Editing a minibinder against a Lactonifactor CheW-like protein

The target is a CheW-like domain-containing protein from Lactonifactor, and the sequence used may cover just one domain of it.

Target sequence: MDYITVNTGTRIFYIEKKMTEAIVRDPEILTVPEGEENLLGLSVYHGRLVVYHQLGDKKSYSCGIIIKAGGEMLPGIPADTVGEEEADPSCLTMLMEGVWGKKSD

Starting binder, 73 residues: MTKKEEKREEKKKEFMKKLKEQLLKEGVSEKDIPQVMLRLVKMLLDEVKKRKVGKAVVEFLEEVKEELKKMLQ

A model of the two together, with the target as the first chain:
Amino acid sequence: MDYITVNTGTRIFYIEKKMTEAIVRDPEILTVPEGEENLLGLSVYHGRLVVYHQLGDKKSYSCGIIIKAGGEMLPGIPADTVGEEEADPSCLTMLMEGVWGKKSD
Amino acid sequence: MTKKEEKREEKKKEFMKKLKEQLLKEGVSEKDIPQVMLRLVKMLLDEVKKRKVGKAVVEFLEEVKEELKKMLQ
């Protein structure tokens, strides 16, 4: 299966390529004051609300990966290093719909 | 007004200003901005409550929501 890979420096995350709505360079992510660690912020993308999830410890990003969903709100994953990789899903653990981590991490 | 209250008002103003800037870049007309912002804040508030992100962020967004309602009457 084809994945978009996100390297946070300590872990690699795998996002199903078929579940990827868009990859936005230098997204304008608006931090929500008083937000907790796993909520990086929000952005507006083509009239839809994107809520960015912090998966790793690294808070810097150069792009955002927007994940397909059925509503007006889309999940987003901030990313600094993005790649592509073919991988066996049996080696991965689903963290959220379309987003995977390594079983041995 | 206390220093804590001044900081909170600044955070609200900055959040609303930045959200407005994004909506203008997306092509939302100036006259529609308050209504669109209110809709987006309501959606964000629902998501934050479902995720149980924290009481403080909910209270902040509720204040922004109320301020936007006042702008619309």
């Amino acid at each position: 299966m084809d994945y978009i890979t996100v390297n946070t420096g300590t872990r690699i995350f795998y996002i199903e390529k078929k579940m990827t709505e868009a990859i936005v360079r230098d997204p304008e992510i608006l931090t929500v004051p008083e937000g907790e660690e796993n909520l990086l912020g929000l952005s507006v993308y083509h009239g839809r609300l994107v809520v960015y999830h912090q998966l790793g410890d690294k808070k810097s990003y150069s792009c955002g990966i927007i994940i397909k969903a059925g509503g007006e709100m889309l999940p987003g994953i901030p990313a600094d290093t993005v790649g592509e990789e073919e991988a066996d899903p049996s080696c991965l653990t689903m963290l959220m719909e379309g987003v995977w981590g390594k079983k041995s991490d | 007004m206390t220093k804590k209250e001044e900081k909170r008002e600044e955070k609200k103003k900055e959040f609303m200003k930045k959200l407005k800037e994004q909506l203008l870049k997306e092509g939302v007309s100036e006259k529609d901005i308050p209504q669109v912002m209110l809709r987006l804040v309501k959606m964000l508030l629902d998501e934050v409550k479902k995720r149980k992100v924290g009481k403080a962020v909910v209270e902040f967004l509720e204040e922004v929501k109320e301020e936007l309602k006042k702008m619309l009457q």

The site on the target includes a loop from Glu28 to Leu39, strand residues such as Leu42, Val44, Leu49, Val51 and His53, and the neighbouring Glu72 and Met73. The binder meets it with three helices and a loop. All structures and outcomes here come from prediction, and none has been measured at the bench. Each mutant is compared with the template, the best design up to that point.

Mutant 1. L23P leaves computed binding about the same. Leu23, in the binder's first helix, rests against target Val44. Proline makes no lasting contact, although binder Gln22 now reaches that valine. Proline usually strains a helix, and the contacts do not show why it is tolerated here. The edit is not kept.

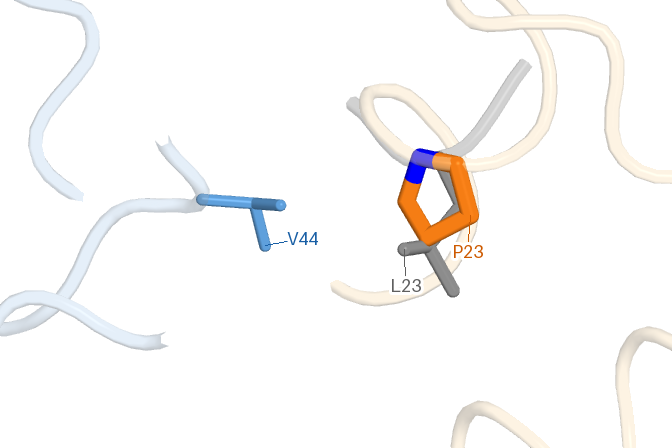
L23P beside target Val44, with the old side chain gray, the new one orange and target residues blue. In every panel, a dashed line is a polar contact in that particular model; only those that persist from model to model count as bonds in the text.

Mutant 2. F15Y with L19T is predicted to bind far worse. In the template's first helix, Phe15 lies against target Leu30, Val32 and Leu42, and Leu19 also covers Leu30. The mutant cannot be placed reliably on the target. Adding two hydroxyl groups to this greasy patch may be costly, but neither edit can be singled out. Both are dropped.

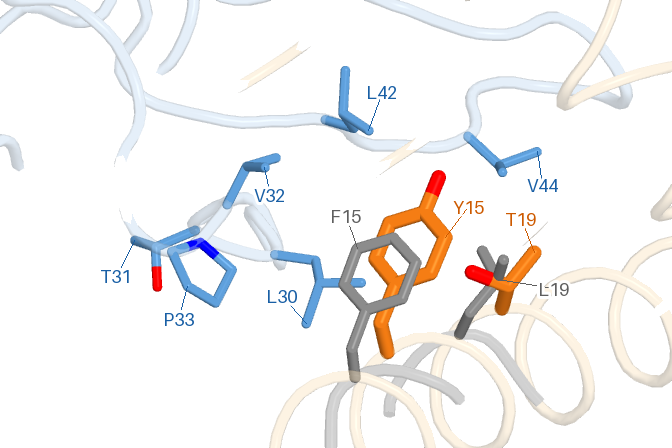
F15Y and L19T with target Leu30, Val32, Pro33 and Leu42.

Mutant 3. F15L makes little difference to predicted affinity. Leucine only grazes target Leu30 and Thr31, giving up the ring's broader packing. The contacts do not explain why this costs so little, though the side chain does remain nonpolar. The template keeps Phe15.

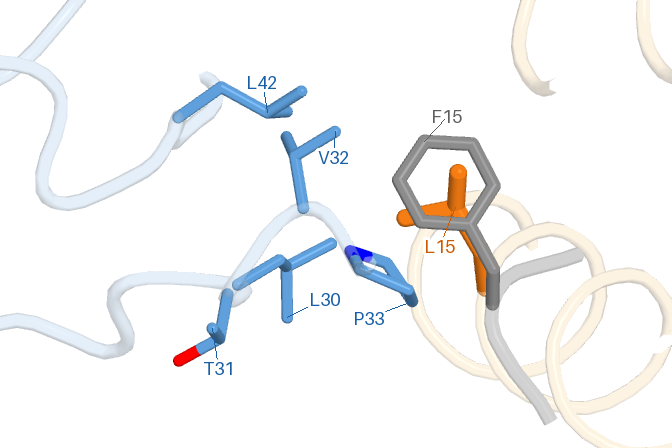
F15L with target Leu30, Thr31, Val32 and Leu42.

Mutant 4. With Q22D and E47K, computed binding goes down sharply. Binder Gln22 hydrogen-bonds to the backbone of target Glu28 and Val44, while Glu47, in the second helix, touches target Met73. No dependable bound structure emerges for the mutant. Aspartate could be repelled by target Glu28, but the charge reversal at 47 may matter as much. Neither edit stays.

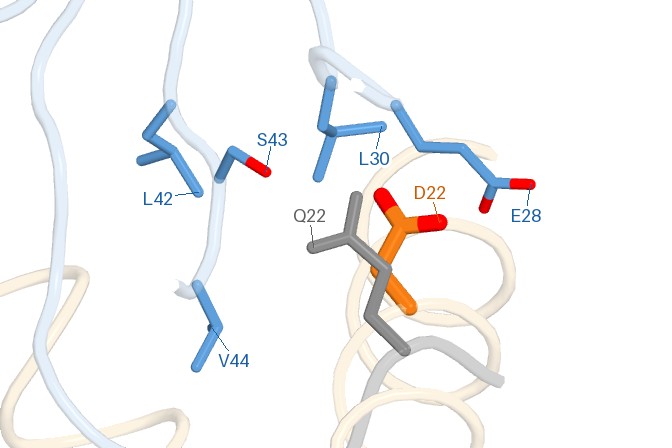
Q22D near target Glu28, Leu30, Ser43 and Val44.

Mutant 5. E26V is predicted to weaken binding and is set aside. Glu26, in the first helix, touches target Val44 and hydrogen-bonds to the backbone of target His46 and Gly47. Valine keeps only the Val44 contact. A branched, nonpolar side chain may suit this spot beside the target's backbone less well than a polar one.

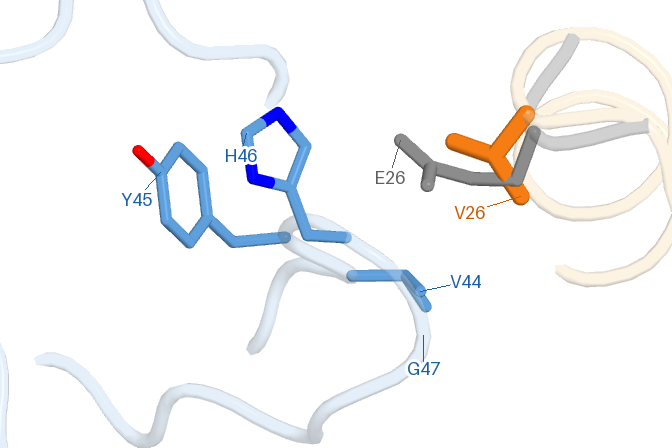
E26V with target Val44, His46 and Gly47.

Mutant 6. Predicted affinity holds steady with R51A. Arg51, in the second helix, lies against target His53 and hydrogen-bonds to it. Alanine loses both interactions, while binder Leu44 gains contact with target Val51. The arginine seems dispensable in this setting, but the template is unchanged.

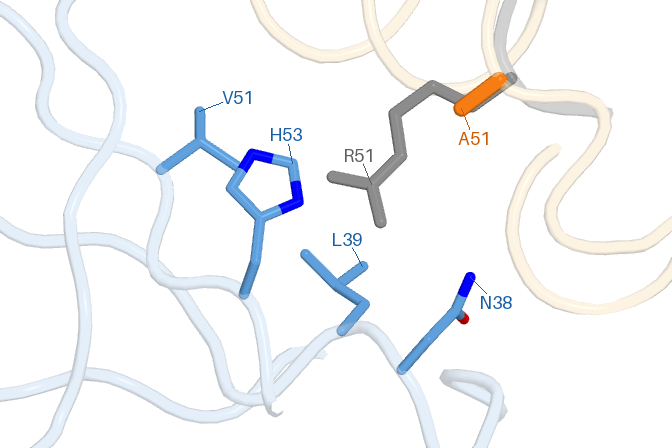
R51A with target Leu39, Val51 and His53.

Mutant 7. M43L is predicted to bind better and becomes the template. Met43, in the second helix, packs against target Leu49 and Glu72, whereas leucine just brushes them. The contacts therefore do not account for the gain. Leucine's lower flexibility and good fit to a helix are possible reasons.

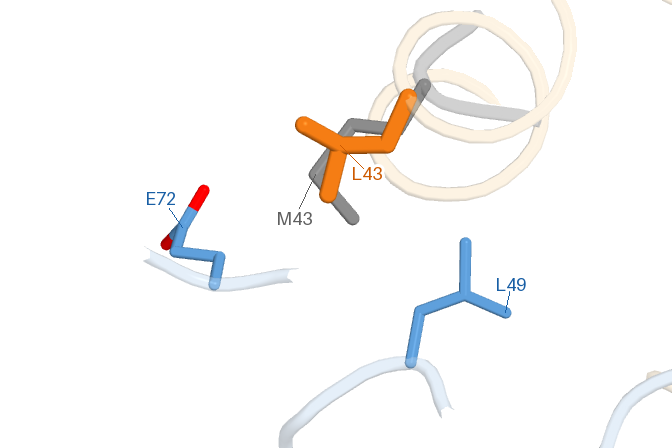
M43L between target Leu49 and Glu72.

Mutant 8. Computed binding goes up with Q22M. Methionine gives up the glutamine's backbone hydrogen bonds and settles across target Glu28, Leu30, Ser43 and Val44. Binder Glu26 also loses its bond to target His46. A flexible, nonpolar chain covering Leu30 and Val44 appears to be worth more than those polar links. Met22 is carried forward.

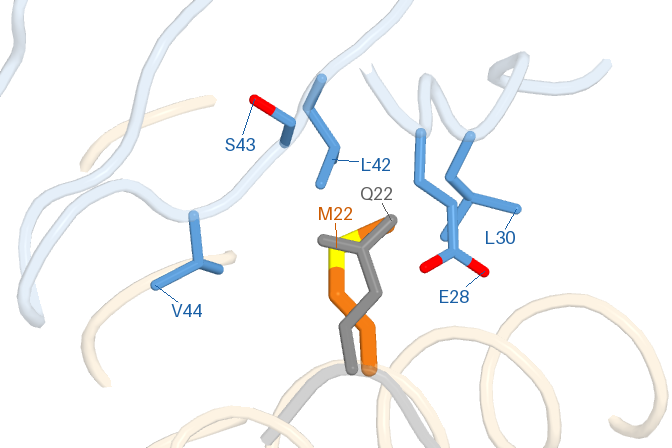
Q22M among target Glu28, Leu30, Ser43 and Val44.

Mutant 9. F15Y with L43K gives a much lower predicted affinity. Tyr15 retains target Leu30 and Val32 but loses the Pro33 and Leu42 contacts that Phe15 has in this template. Lys43 still touches target Glu72 and adds a salt bridge to it, which does not rescue the pair. F15Y also appears in the steep drop of mutant 2, making its hydroxyl a suspect, though it is never tested alone. The template stands.

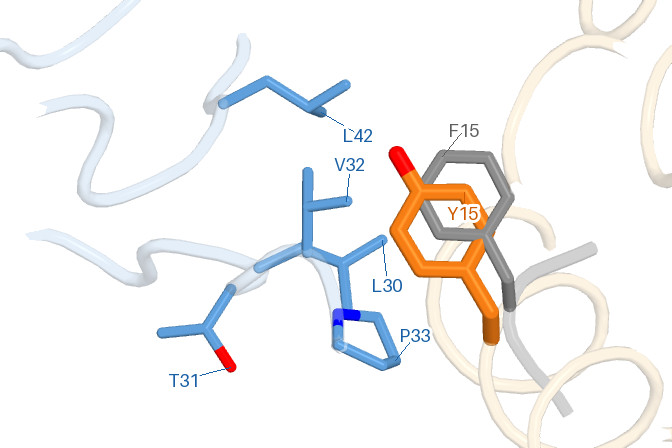
F15Y with target Leu30, Val32, Pro33 and Leu42.

Mutant 10. E26N with L40Y is predicted to strengthen binding. Asn26 touches target Val44, just as Glu26 does. In the second helix, Leu40 hardly reaches target Val44 and Leu49, but tyrosine lies against Leu49 and hydrogen-bonds to the backbone of target Gly47. A ring with a polar tip plausibly suits this junction of nonpolar surface and available backbone, although the two edits are not separated. Both enter the template.

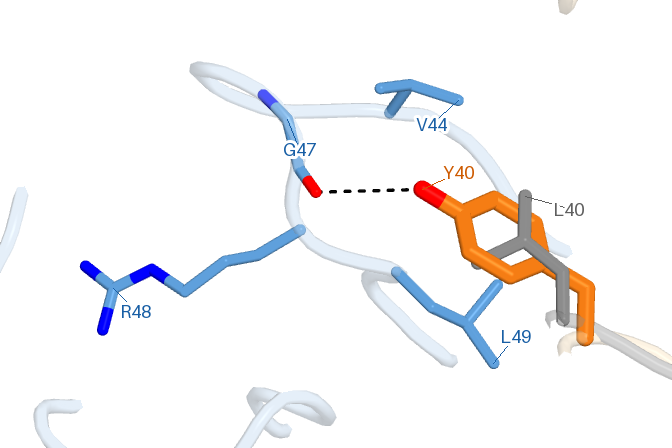
L40Y with target Val44, Gly47 and Leu49.

Mutant 11. Y40I with L44F is predicted to bind worse. Ile40 keeps target Leu49 but cannot form the hydrogen bond to target Gly47. Binder Leu44, in the second helix, touches target Val32 and Val51, and phenylalanine extends this to target Leu39 and Leu42. Meanwhile binder Phe15 and Met22 each lose some packing. Either the missing hydrogen bond or crowding by the new ring could be responsible, and both edits are discarded.

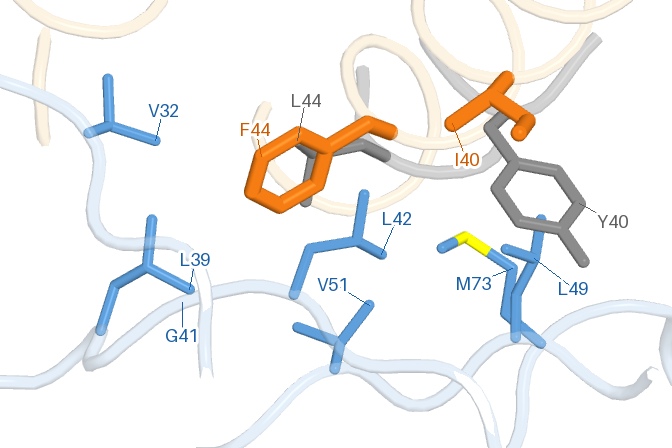
L44F and Y40I with target Val32, Leu39, Leu42, Leu49 and Val51.

Mutant 12. Predicted affinity is higher with R39K and V53Y. Lys39, in the second helix, preserves the arginine's salt bridge to target Glu72. In the binder's loop, Tyr53 keeps the valine's contacts with target Asn38 and Leu39, and adds packing and a hydrogen bond with target His53. That longer reach is the likelier source of the gain, though neither edit is tested alone. The pair is adopted.

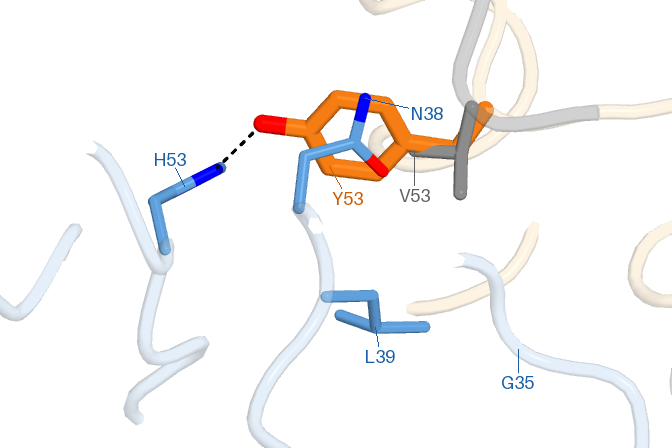
V53Y with target Asn38, Leu39 and His53.

Mutant 13. Computed binding goes down with K39N and E47Y. The short, neutral Asn39 loses the salt bridge to target Glu72. Tyr47 still touches target Val51 and Met73 but lacks the glutamate's packing and hydrogen bond with target His53. Binder Arg51 and Tyr53 also stop packing against that histidine. New contacts from the binder's loop to target Glu36 apparently do not compensate for losses in two places. The edits are not kept.

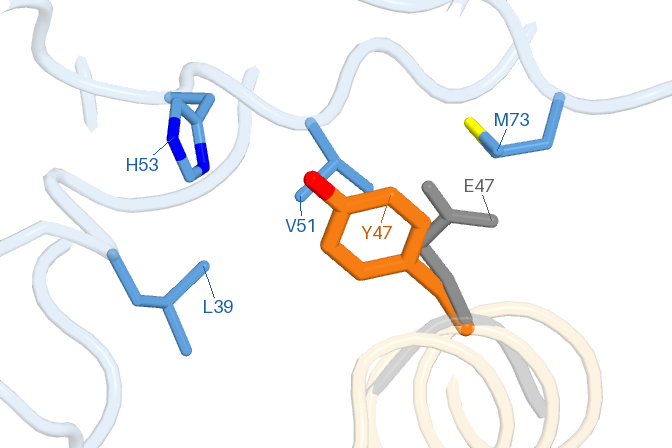
E47Y with target Val51, His53 and Met73.

Mutant 14. N26S has no clear effect on computed binding. Serine touches target Val44 as asparagine does. Neither makes the original glutamate's backbone hydrogen bonds, so those seem unnecessary in this template, where a small polar residue is enough. Asn26 remains.

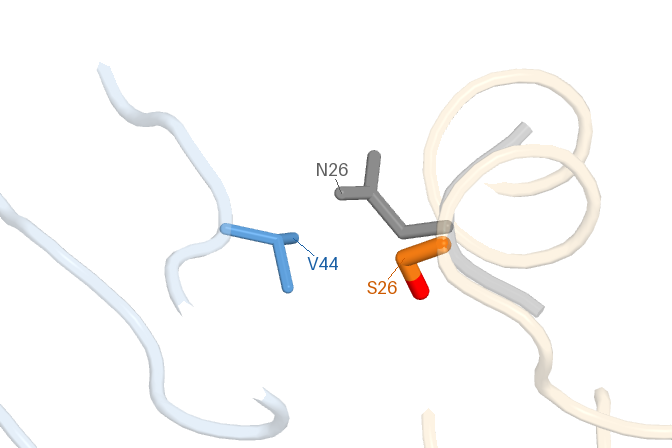
N26S beside target Val44.

Mutant 15. M16L is predicted to bind about as well as the template. Neither residue at this first-helix position holds a steady contact with the target, so a neutral result for a conservative swap is unsurprising. Met16 is retained.

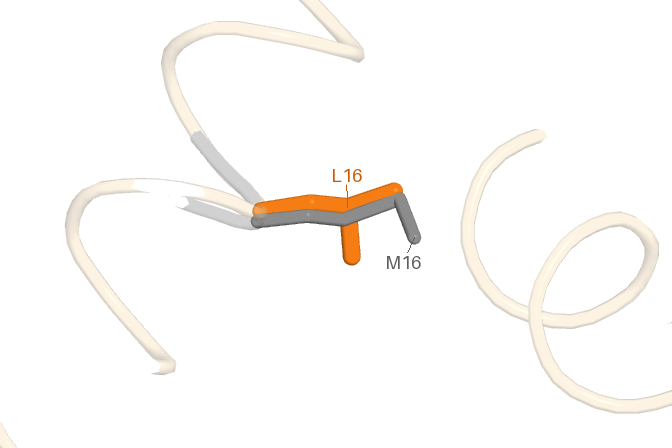
M16L, with no target residue close enough to be drawn.

Mutant 16. K39V with Y53E is predicted to weaken binding. Val39 loses the salt bridge to target Glu72. Glu53 still hydrogen-bonds to target His53 but gives up the ring's packing on that residue and on target Asn38 and Leu39. Binder Glu47 loses its hold on the histidine too. As in mutant 13, the salt bridge and the contacts around His53 suffer together, so their shares cannot be told apart. Both edits are dropped.

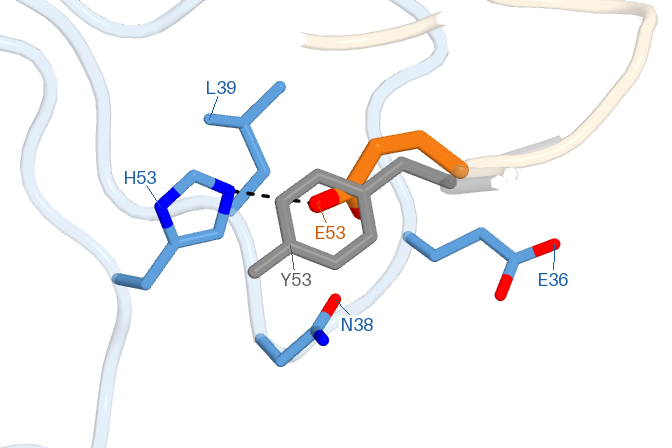
Y53E with target Glu36, Asn38, Leu39 and His53.

The best design overall is mutant 12, carrying Q22M, E26N, R39K, L40Y, M43L and V53Y. It is predicted to bind far better than the starting binder, and its interface is modelled with confidence.

Final sequence: MTKKEEKREEKKKEFMKKLKEMLLKNGVSEKDIPQVMLKYVKLLLDEVKKRKYGKAVVEFLEEVKEELKKMLQ

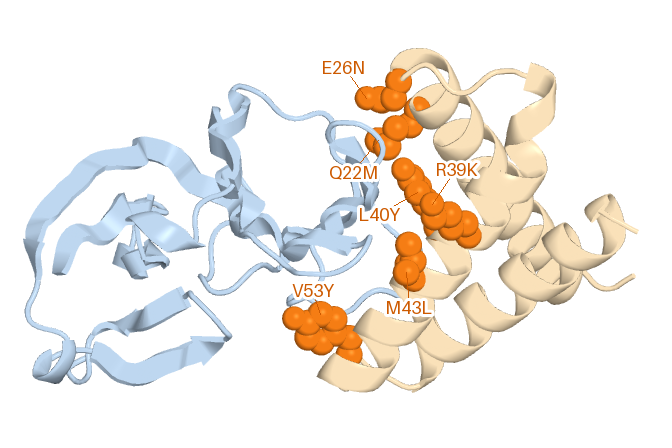
The final complex, with the target pale blue, the binder pale orange and the side chains that differ from the start as orange spheres.

The predictions favor a binder that covers the target's nonpolar surface and makes polar contacts around it. Over target Leu30, Val32, Leu42 and Val44, that means nonpolar side chains: phenylalanine or leucine at binder position 15, leucine at 19 and methionine at 22. Leucines at binder positions 43 and 44 continue the cover over target Leu49 and Val51, and a small polar residue serves at 26.

The favored design also uses two tyrosines that both pack and hydrogen-bond, Tyr40 at target Leu49 and Gly47, and Tyr53 at target Leu39 and His53. Binder Glu47 adds a bond to that histidine, and a positive side chain at 39 pairs with target Glu72. The evidence for these four positions comes from paired edits. Binder positions 16, 23 and 51 tolerate the substitutions tried.

The predictions argue against valine at binder position 26. Less certainly, since these edits come in pairs, they disfavor hydroxyl groups at 15 and 19, aspartate at 22, lysine at 43 or 47, a bulky ring at 44, and removing the charge at 39 while thinning the contacts around target His53.